Target, a MoaD/ThiS family protein from Actinomycetes: MSAPTISIRYFAGAASAAGRDEELITSPSPSPSLDGVLEHLAAVRPAVSEVLNRCSFLWGGVAVRDRHAPLHLPPEGGTLDILPPFAGG

Starting binder, a nanobody (VHH): QLQLVESGGGLVQAGGSLRLSCTASGFPRFMGWFRQGPGKEREFVASISVRSGFTYYADSVKGRFTISRDNAKNTLYLQMNSLKSEDTAVYYCAASRERGGLSEESYDYWGKGTRVTVSS

Backbone model:
């Protein structure tokens, strides 16, 4: 295992827009920002772009409020949960 | 105001390699390469998010082209390997201060282009 991975889990309307419940991406950095990860998802899956603007996010089960703060990505990988408005709260 | 200057274009035989460079005068958030072949519309080739480092490639160039950036020099590179005649085009450097992505409309600043000709 050479590059750290992020497991993306899409819930409810986000899964519908993405056409899948989950995917793996490879991070170019051990500390990507949420904003950078969302930029990536929107770039490769334009259909998910609008719903991401309304979602909340859990990193390793913990809510992320500051999209610009770095995510701590351990060598075994991390999990990003993407929750549309009625899924998280 | 952001200015882009491409270099590195030229004539190369099929199967060969070429490296394009693009130097920016400002601080873009995204940079990329587009190309326009004879009689064709301009199409996406590759792009990079300056801050995050994520890269993006058109299917037609995946595995053959590598985009990279030297942040200290504010310079974007496109390493083109295993070139084919259909890669013949004018290659344009593009940049955006706000948005990025795989579409032409995401980019606000454009270079004048550098010509790449792949002969058989």
């Amino acid at each position: 295992m050479s590059a750290p991975t992020i497991s993306i889990r899409y819930f409810a309307g986000a899964a519908s827009a993405a056409g899948r419940d989950e995917e793996l991406i490879t991070s170019p950095s051990p500390s990507p920002s949420l904003d950078g990860v969302l930029e990536h998802l929107a770039a490769v899956r334009p259909a998910v772009s609008e719903v991401l603007n309304r979602c909340s996010f859990l990193w390793g089960g913990v809510a992320v409020r500051d999209r610009h703060a770095p995510l701590h990505l351990p060598p075994e990988g991390g999990t990003l949960d993407i929750l549309p408005p009625f899924a998280g709260g | 105001q952001l200015q882009l200057v491409e270099s590195g274009g030229g004539l190369v035989q099929a199967g060969g390699s070429l490296r394009l460079s693009c130097t920016a005068s400002g601080f873009p958030r995204f940079m990329g390469w587009f190309r326009q072949g004879p009689g064709k519309e301009r199409e996406f080739v590759a792009s990079i998010s300056v801050r995050s480092g994520f890269t993006y490639y058109a299917d037609s160039v995946k595995g053959r082209f590598t985009i990279s950036r030297d942040n200290a020099k504010n310079t974007l590179y496109l390493q083109m390997n295993s070139l084919k005649s259909e890669d013949t085009a004018v290659y344009y450097c593009a940049a955006s201060r706000e948005r990025g992505g795989l579409s032409e409309e995401s980019y606000d600043y454009w270079g004048k282009g550098t010509r790449v000709t792949v002969s058989s």

The site is a target helix bearing G36, E39, H40, A43 and V44, together with a neighbouring strand and loop bearing I25 and P28. At the start, binder R29 forms a salt bridge with target E39, which also takes a hydrogen bond from binder S49 and touches binder F30. Binder S52, F54 and Y56 rest against the helix, with F54 extending to the strand and loop.

Residues are numbered sequentially along each chain, not by an antibody scheme. All structures and binding outcomes here are computational estimates, and none has been measured. Each round mutates the baseline, the best design so far.

## Round 1

Q: Binder R29 pairs with target E39, R51 grazes target D35 and E39, and F54 lies against target I25, P28, G36 and H40. Is it true that R29V+R51N+F54Y would leave predicted binding unaffected?

A: No, predicted binding drops, and the starting design remains the baseline. The variant cannot be placed reliably, so its contacts are unknown. Removing positive charges beside an acidic patch may contribute.

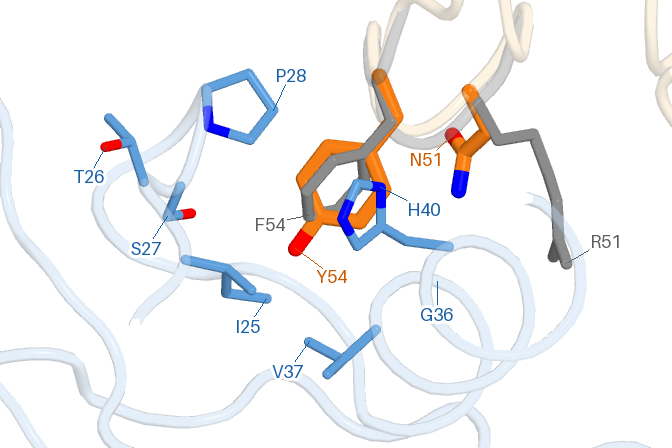
F54Y and R51N are overlaid on the baseline pose near target I25, P28, G36 and H40, with old side chains gray, new ones orange and target residues blue. Throughout, dashed lines are the polar contacts of just the one model drawn; some don't hold up in repeat predictions, and the text doesn't count them.

## Round 2

Q: Binder R29 bridges to target E39, G53 brushes target P28, and F54 spans target I25, P28, G36 and H40. Could you check whether R29Q+G53W+F54T gives the target a stronger predicted partner than the baseline?

A: No, a far weaker one is predicted, and it is dropped. No dependable complex emerges. The lost charge, the lost ring or the bulky tryptophan could each be responsible.

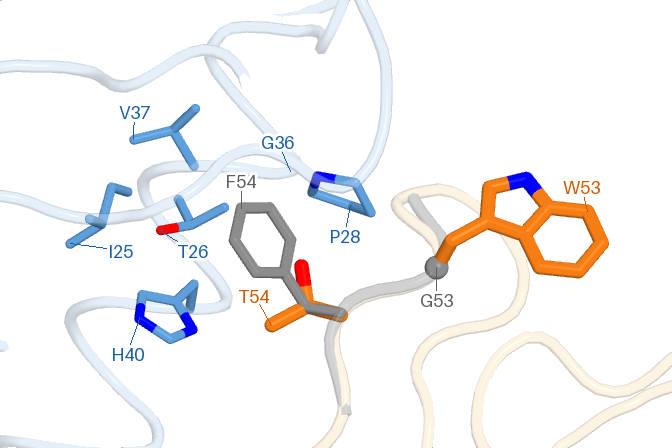
F54T and G53W are overlaid on the baseline pose beside target I25, P28 and H40.

## Round 3

Q: Binder S96 has no lasting target contact, and G101 only skims target A43. Is S96R+G101S expected to make this nanobody a weaker binder?

A: No, a stronger one is predicted, and it becomes the baseline. S101 settles against target P46, while R96 makes no steady contact. The unchanged binder R99 gains a salt bridge with target D35 and leans on E39. The mutations may reshape their loop to present R99, though neither is tested alone.

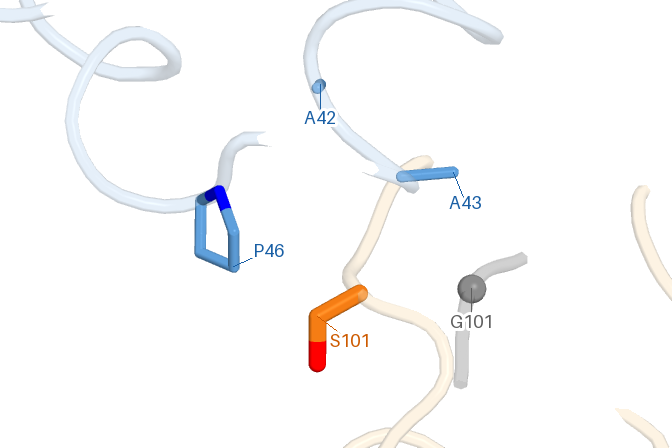
G101S is shown with target A42, A43 and P46.

## Round 4

Q: Binder S52 sits against target G36. Is the S52L variant predicted to be the better binder here?

A: No, it is predicted to be worse, so serine stays. L52 touches target P32 as well as G36, but binder S49 loses its hydrogen bond to target E39. The larger side chain may nudge its loop out of position, outweighing the added contact.

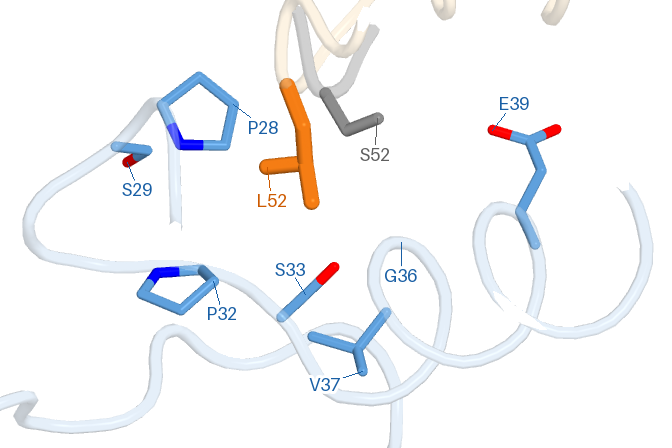
S52L is shown with target P32, G36 and E39.

## Round 5

Q: Binder R29 now forms salt bridges with target D35 and E39, and S49 hydrogen-bonds to that same E39. How does R29E+S49F change predicted binding?

A: It erodes predicted binding severely, and the baseline stands. The variant's placement is uncertain. Glutamate probably repels the target's acidic pair, and phenylalanine may crowd the helix.

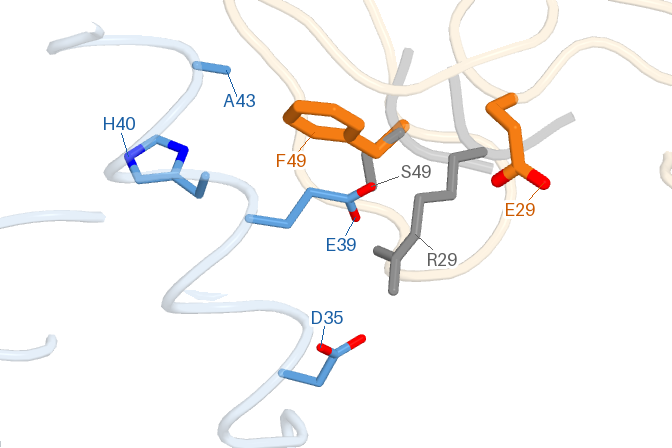
S49F and R29E are shown with target D35, E39, H40 and A43.

## Round 6

Q: Binder F54 covers target I25, S27, P28 and H40, R99 engages target D35 and E39, and S101 meets target P46. Frankly, is F54A+R99K+S101M bad news for predicted binding?

A: Yes, predicted binding suffers greatly, and none of these is kept. No trustworthy contacts can be read. Lysine preserves the charge, whereas alanine removes a broad packing surface, making F54A a plausible but unproven cause.

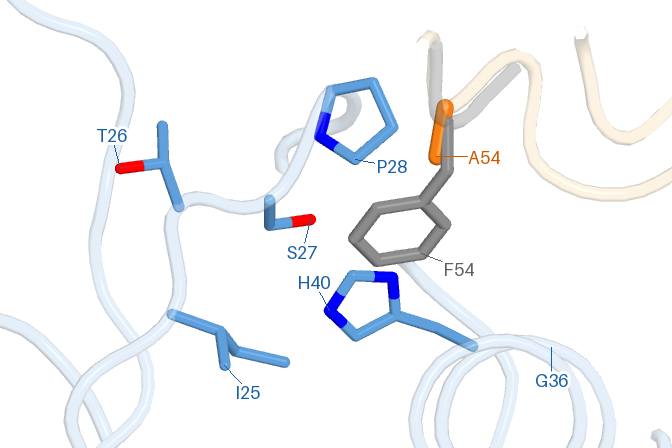
F54A is overlaid on the baseline pose near target I25, S27, P28 and H40.

## Round 7

Q: Binder S49 hydrogen-bonds to target E39, Y56 hydrogen-bonds to target H40 and rests on V44, and S101 touches target P46. Is it true that S49R+Y56L+S101L would leave predicted binding unaffected?

A: No, predicted binding falls sharply, and the baseline holds. The nanobody finds no convincing position. Arginine may be too long for position 49, or either leucine may fit poorly.

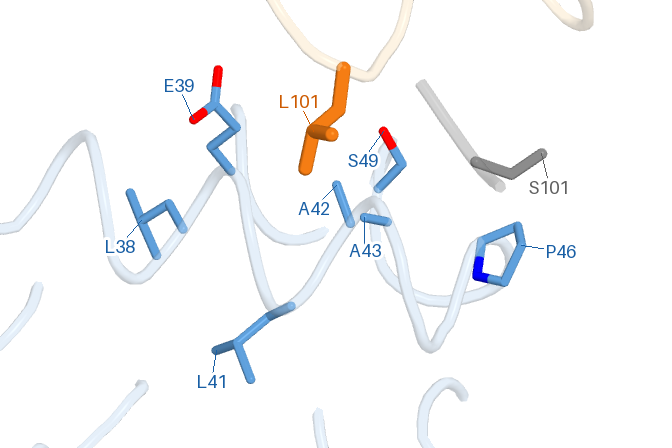
S101L is overlaid on the baseline pose near target A42, A43 and P46.

## Round 8

Q: Binder F54 contacts target I25, S27, P28 and H40, while S101 contacts target P46. Could you check whether F54G+S101V gives the target a stronger predicted partner?

A: No, a much weaker one is predicted, and it is set aside. Its interface is unresolved. Glycine removes the ring and loosens the backbone, a likely cost, although valine may share the blame.

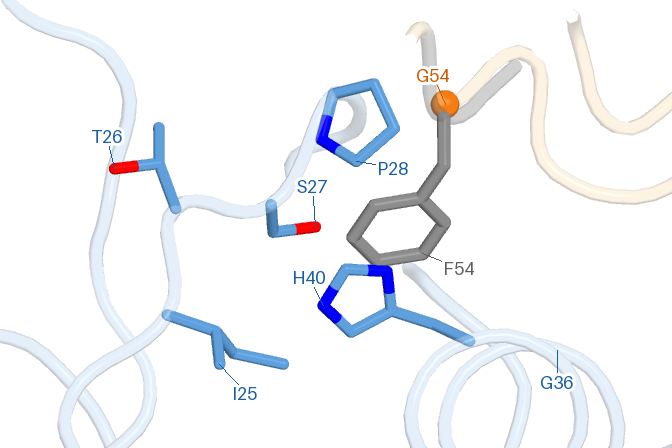
F54G is overlaid on the baseline pose beside target I25, S27, P28 and H40.

## Round 9

Q: Binder R29 and R99 both engage target D35 and E39, and G53 lightly touches target P28. Is R29Y+G53M+R99V expected to make this nanobody a weaker binder?

A: Yes, it is predicted to be far weaker, leaving the baseline unchanged. No reliable arrangement is found. Losing both arginines probably leaves the acidic patch without its charge partners.

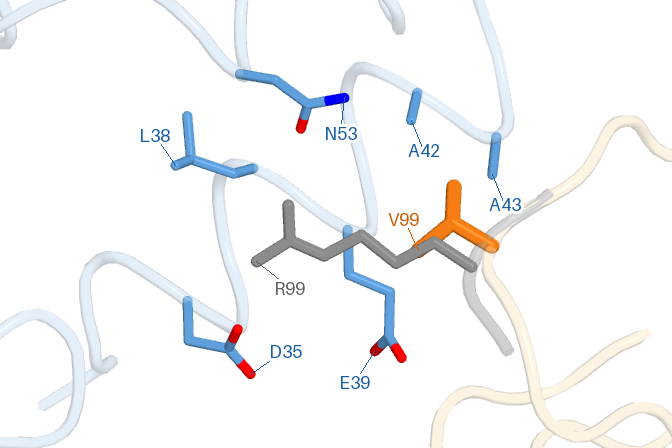
R99V is overlaid on the baseline pose near target D35, L38 and E39.

## Round 10

Q: Binder S49 donates a hydrogen bond to target E39, and F54 nestles among target I25, S27, P28 and H40. Is the S49G+F54P variant predicted to be the better binder here?

A: No, it is predicted to be far worse and is discarded. Its contacts cannot be assigned. Besides the loss of the aromatic ring, glycine and proline could both alter the shape of this binder loop.

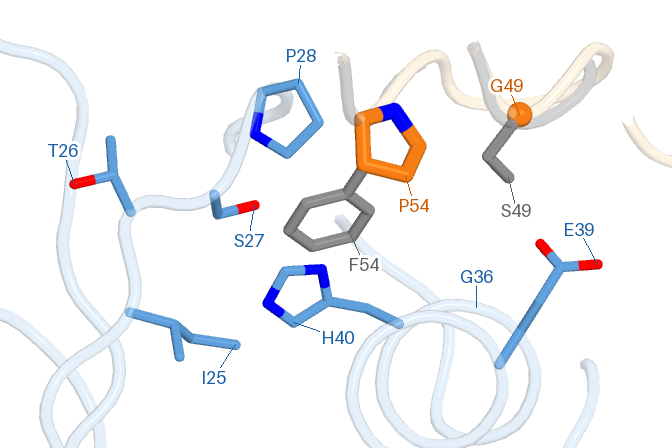
F54P and S49G are overlaid on the baseline pose near target I25, P28, E39 and H40.

## Round 11

Q: Binder R29 pairs with target D35 and E39, while R99 pairs with target D35 and lies along E39. Briefly, how does R29S+R99I change predicted binding?

A: It erodes predicted binding heavily, so both arginines stay. The modelled complex is too uncertain to interpret. Since only the arginines change, at least one evidently matters, probably through its charge.

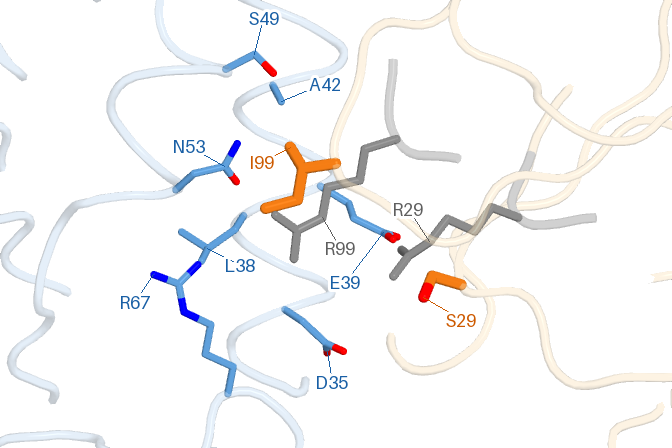
R99I and R29S are shown with target D35, L38 and E39.

## Round 12

Q: Binder S49 offers its hydroxyl to target E39 in a hydrogen bond. Frankly, is S49L bad news for predicted binding?

A: No, it is good news: predicted binding rises, and S49L joins the baseline. L49 presses against target E39 and H40 in place of the hydrogen bond. Binder F30 loses contact with target E39 and A43, and binder R99 loses its salt bridge to target D35. Leucine's fit against the helix seems to outweigh these losses, perhaps because surface polar bonds must compete with water.

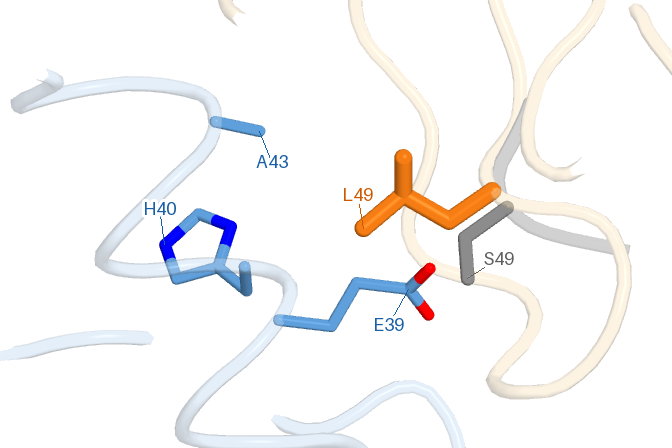
S49L is shown with target E39, H40 and A43.

## Round 13

Q: Binder Y56 hydrogen-bonds to target H40 and touches V44, G100 grazes target A42 and A43, and S101 meets target P46. Is it true that Y56F+G100A+S101R would leave predicted binding unaffected?

A: No, predicted binding drops steeply, and the baseline is retained. With no credible placement, contacts cannot explain the result. Larger side chains at binder positions 100 and 101 may crowd the end of the target helix.

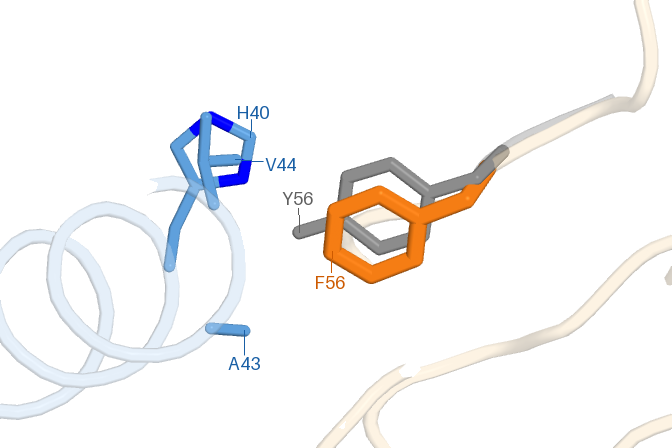
Y56F is shown with target H40, A43 and V44.

## Round 14

Q: Binder F54 rests on target I25, P28 and H40. Could you check whether F54L gives the target a stronger predicted partner?

A: No, a far weaker one is predicted, so phenylalanine stays. The variant has no well-defined bound position. This mutation isolates position 54 and suggests that hydrophobicity alone is insufficient: the size and flat shape of the ring probably matter.

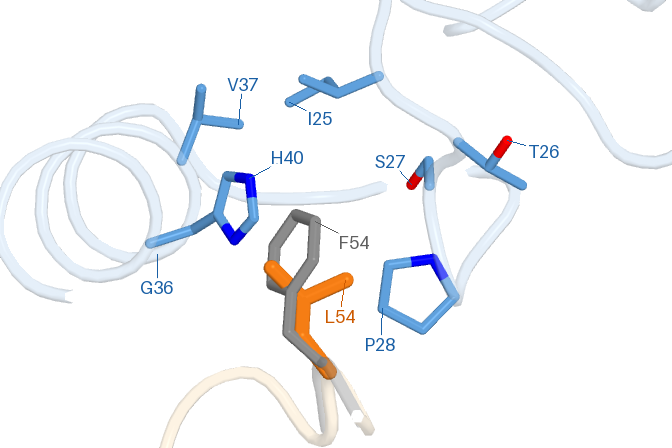
F54L is overlaid on the baseline pose near target I25, P28 and H40.

## Round 15

Q: Binder F30 and S103 have no persistent target contacts, while Y56 hydrogen-bonds to target H40 and lies against H40 and V44. Is F30L+Y56H+S103T expected to make this nanobody a weaker binder?

A: No, a far stronger one is predicted, and it becomes the baseline. H56 keeps only the contact with target V44, and L30 and T103 make no steady contact. Binder F54 gains target G36 and V37, binder S52 leaves target G36, and binder R99 regains its salt bridge with target D35. Smaller side chains at 30 and 56 may let the nanobody seat more closely, but no single mutation can be credited.

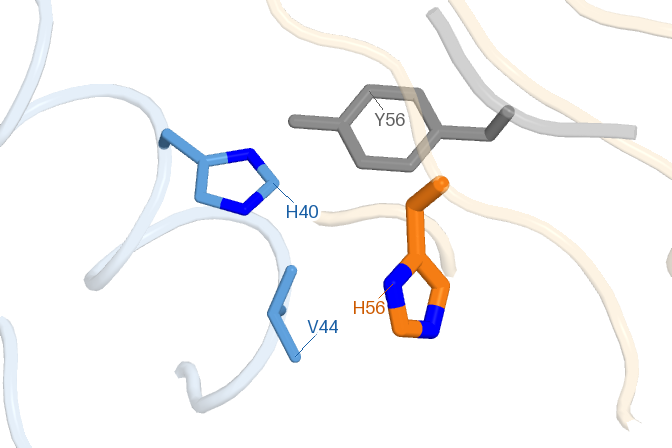
Y56H is shown with target H40 and V44.

## Round 16

Q: Binder R29 bridges to target E39, G100 skims target A43, and S101 sits on target P46. How does R29A+G100M+S101W change predicted binding?

A: It erodes predicted binding greatly, and the variant is dropped. No clear binding geometry appears. Alanine cannot form the salt bridge, and the bulky newcomers may not fit beside the helix.

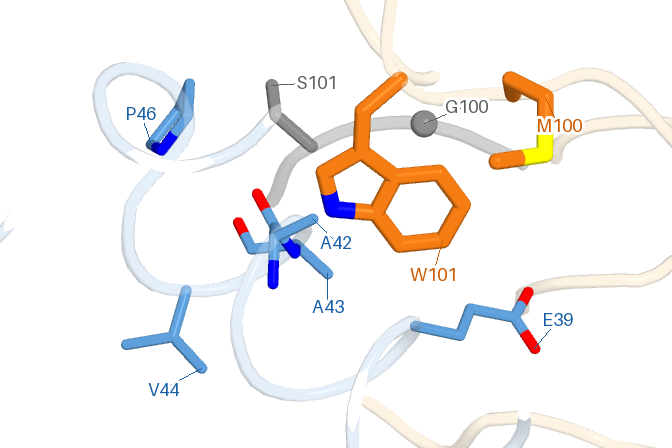
S101W and G100M are overlaid on the baseline pose near target A42, A43 and P46.

## Round 17

Q: Binder F54 now touches target I25, S27, P28, P32, G36, V37 and H40. Binder T55 brushes target H40, and R99 engages target D35 and E39. Is the F54S+T55A+R99Y variant predicted to be the better binder here?

A: No, it is predicted to be far worse, and the baseline stands. Its contacts are indeterminate, but giving up both the central ring and a salt bridge is a likely explanation.

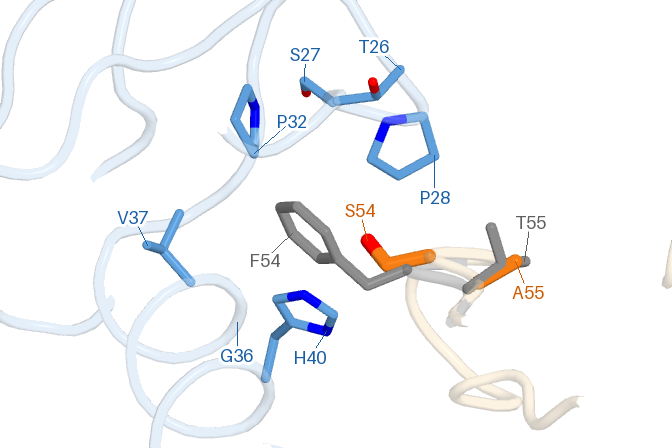
F54S and T55A are overlaid on the baseline pose near target P28, P32, V37 and H40.

## What the target wants

The best design comes from round 15 and carries F30L+S49L+Y56H+S96R+G101S+S103T. It is predicted to bind far better than the start, with a confidently modelled interface.

Final sequence: QLQLVESGGGLVQAGGSLRLSCTASGFPRLMGWFRQGPGKEREFVASILVRSGFTHYADSVKGRFTISRDNAKNTLYLQMNSLKSEDTAVYYCAARRERGSLTEESYDYWGKGTRVTVSS

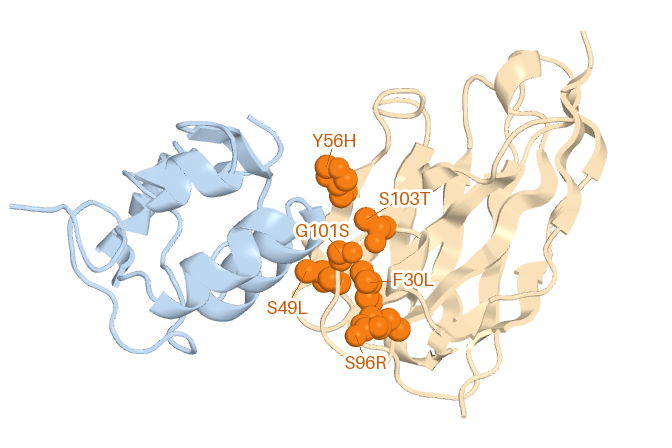
The final complex is shown with the target pale blue, the binder pale orange and the side chains that differ from the start as orange spheres.

The predictions favor phenylalanine at binder position 54, where the target's strand, loop and helix meet. They also favor arginines at binder positions 29 and 99, paired with target E39 and D35 respectively. At binder position 49, leucine against target E39 and H40 does better than a hydrogen-bonding serine.

Farther along the helix, binder H56 meets target V44, and the small binder S101 meets target P46, although each arrives alongside other mutations. Binder L102 lies against target A43 and V44 and forms a backbone-to-backbone hydrogen bond with A43.

The predictions argue against leucine at binder position 52 or 54, and against removing the arginine pair. Every variant that replaces binder F54, R29 or R99, or enlarges G53, G100 or S101, also fares worse, though most carry several mutations. The favored binder combines a flat hydrophobic ring beside the helix, positive charge at the acidic patch and small residues where its loops pass close to the target.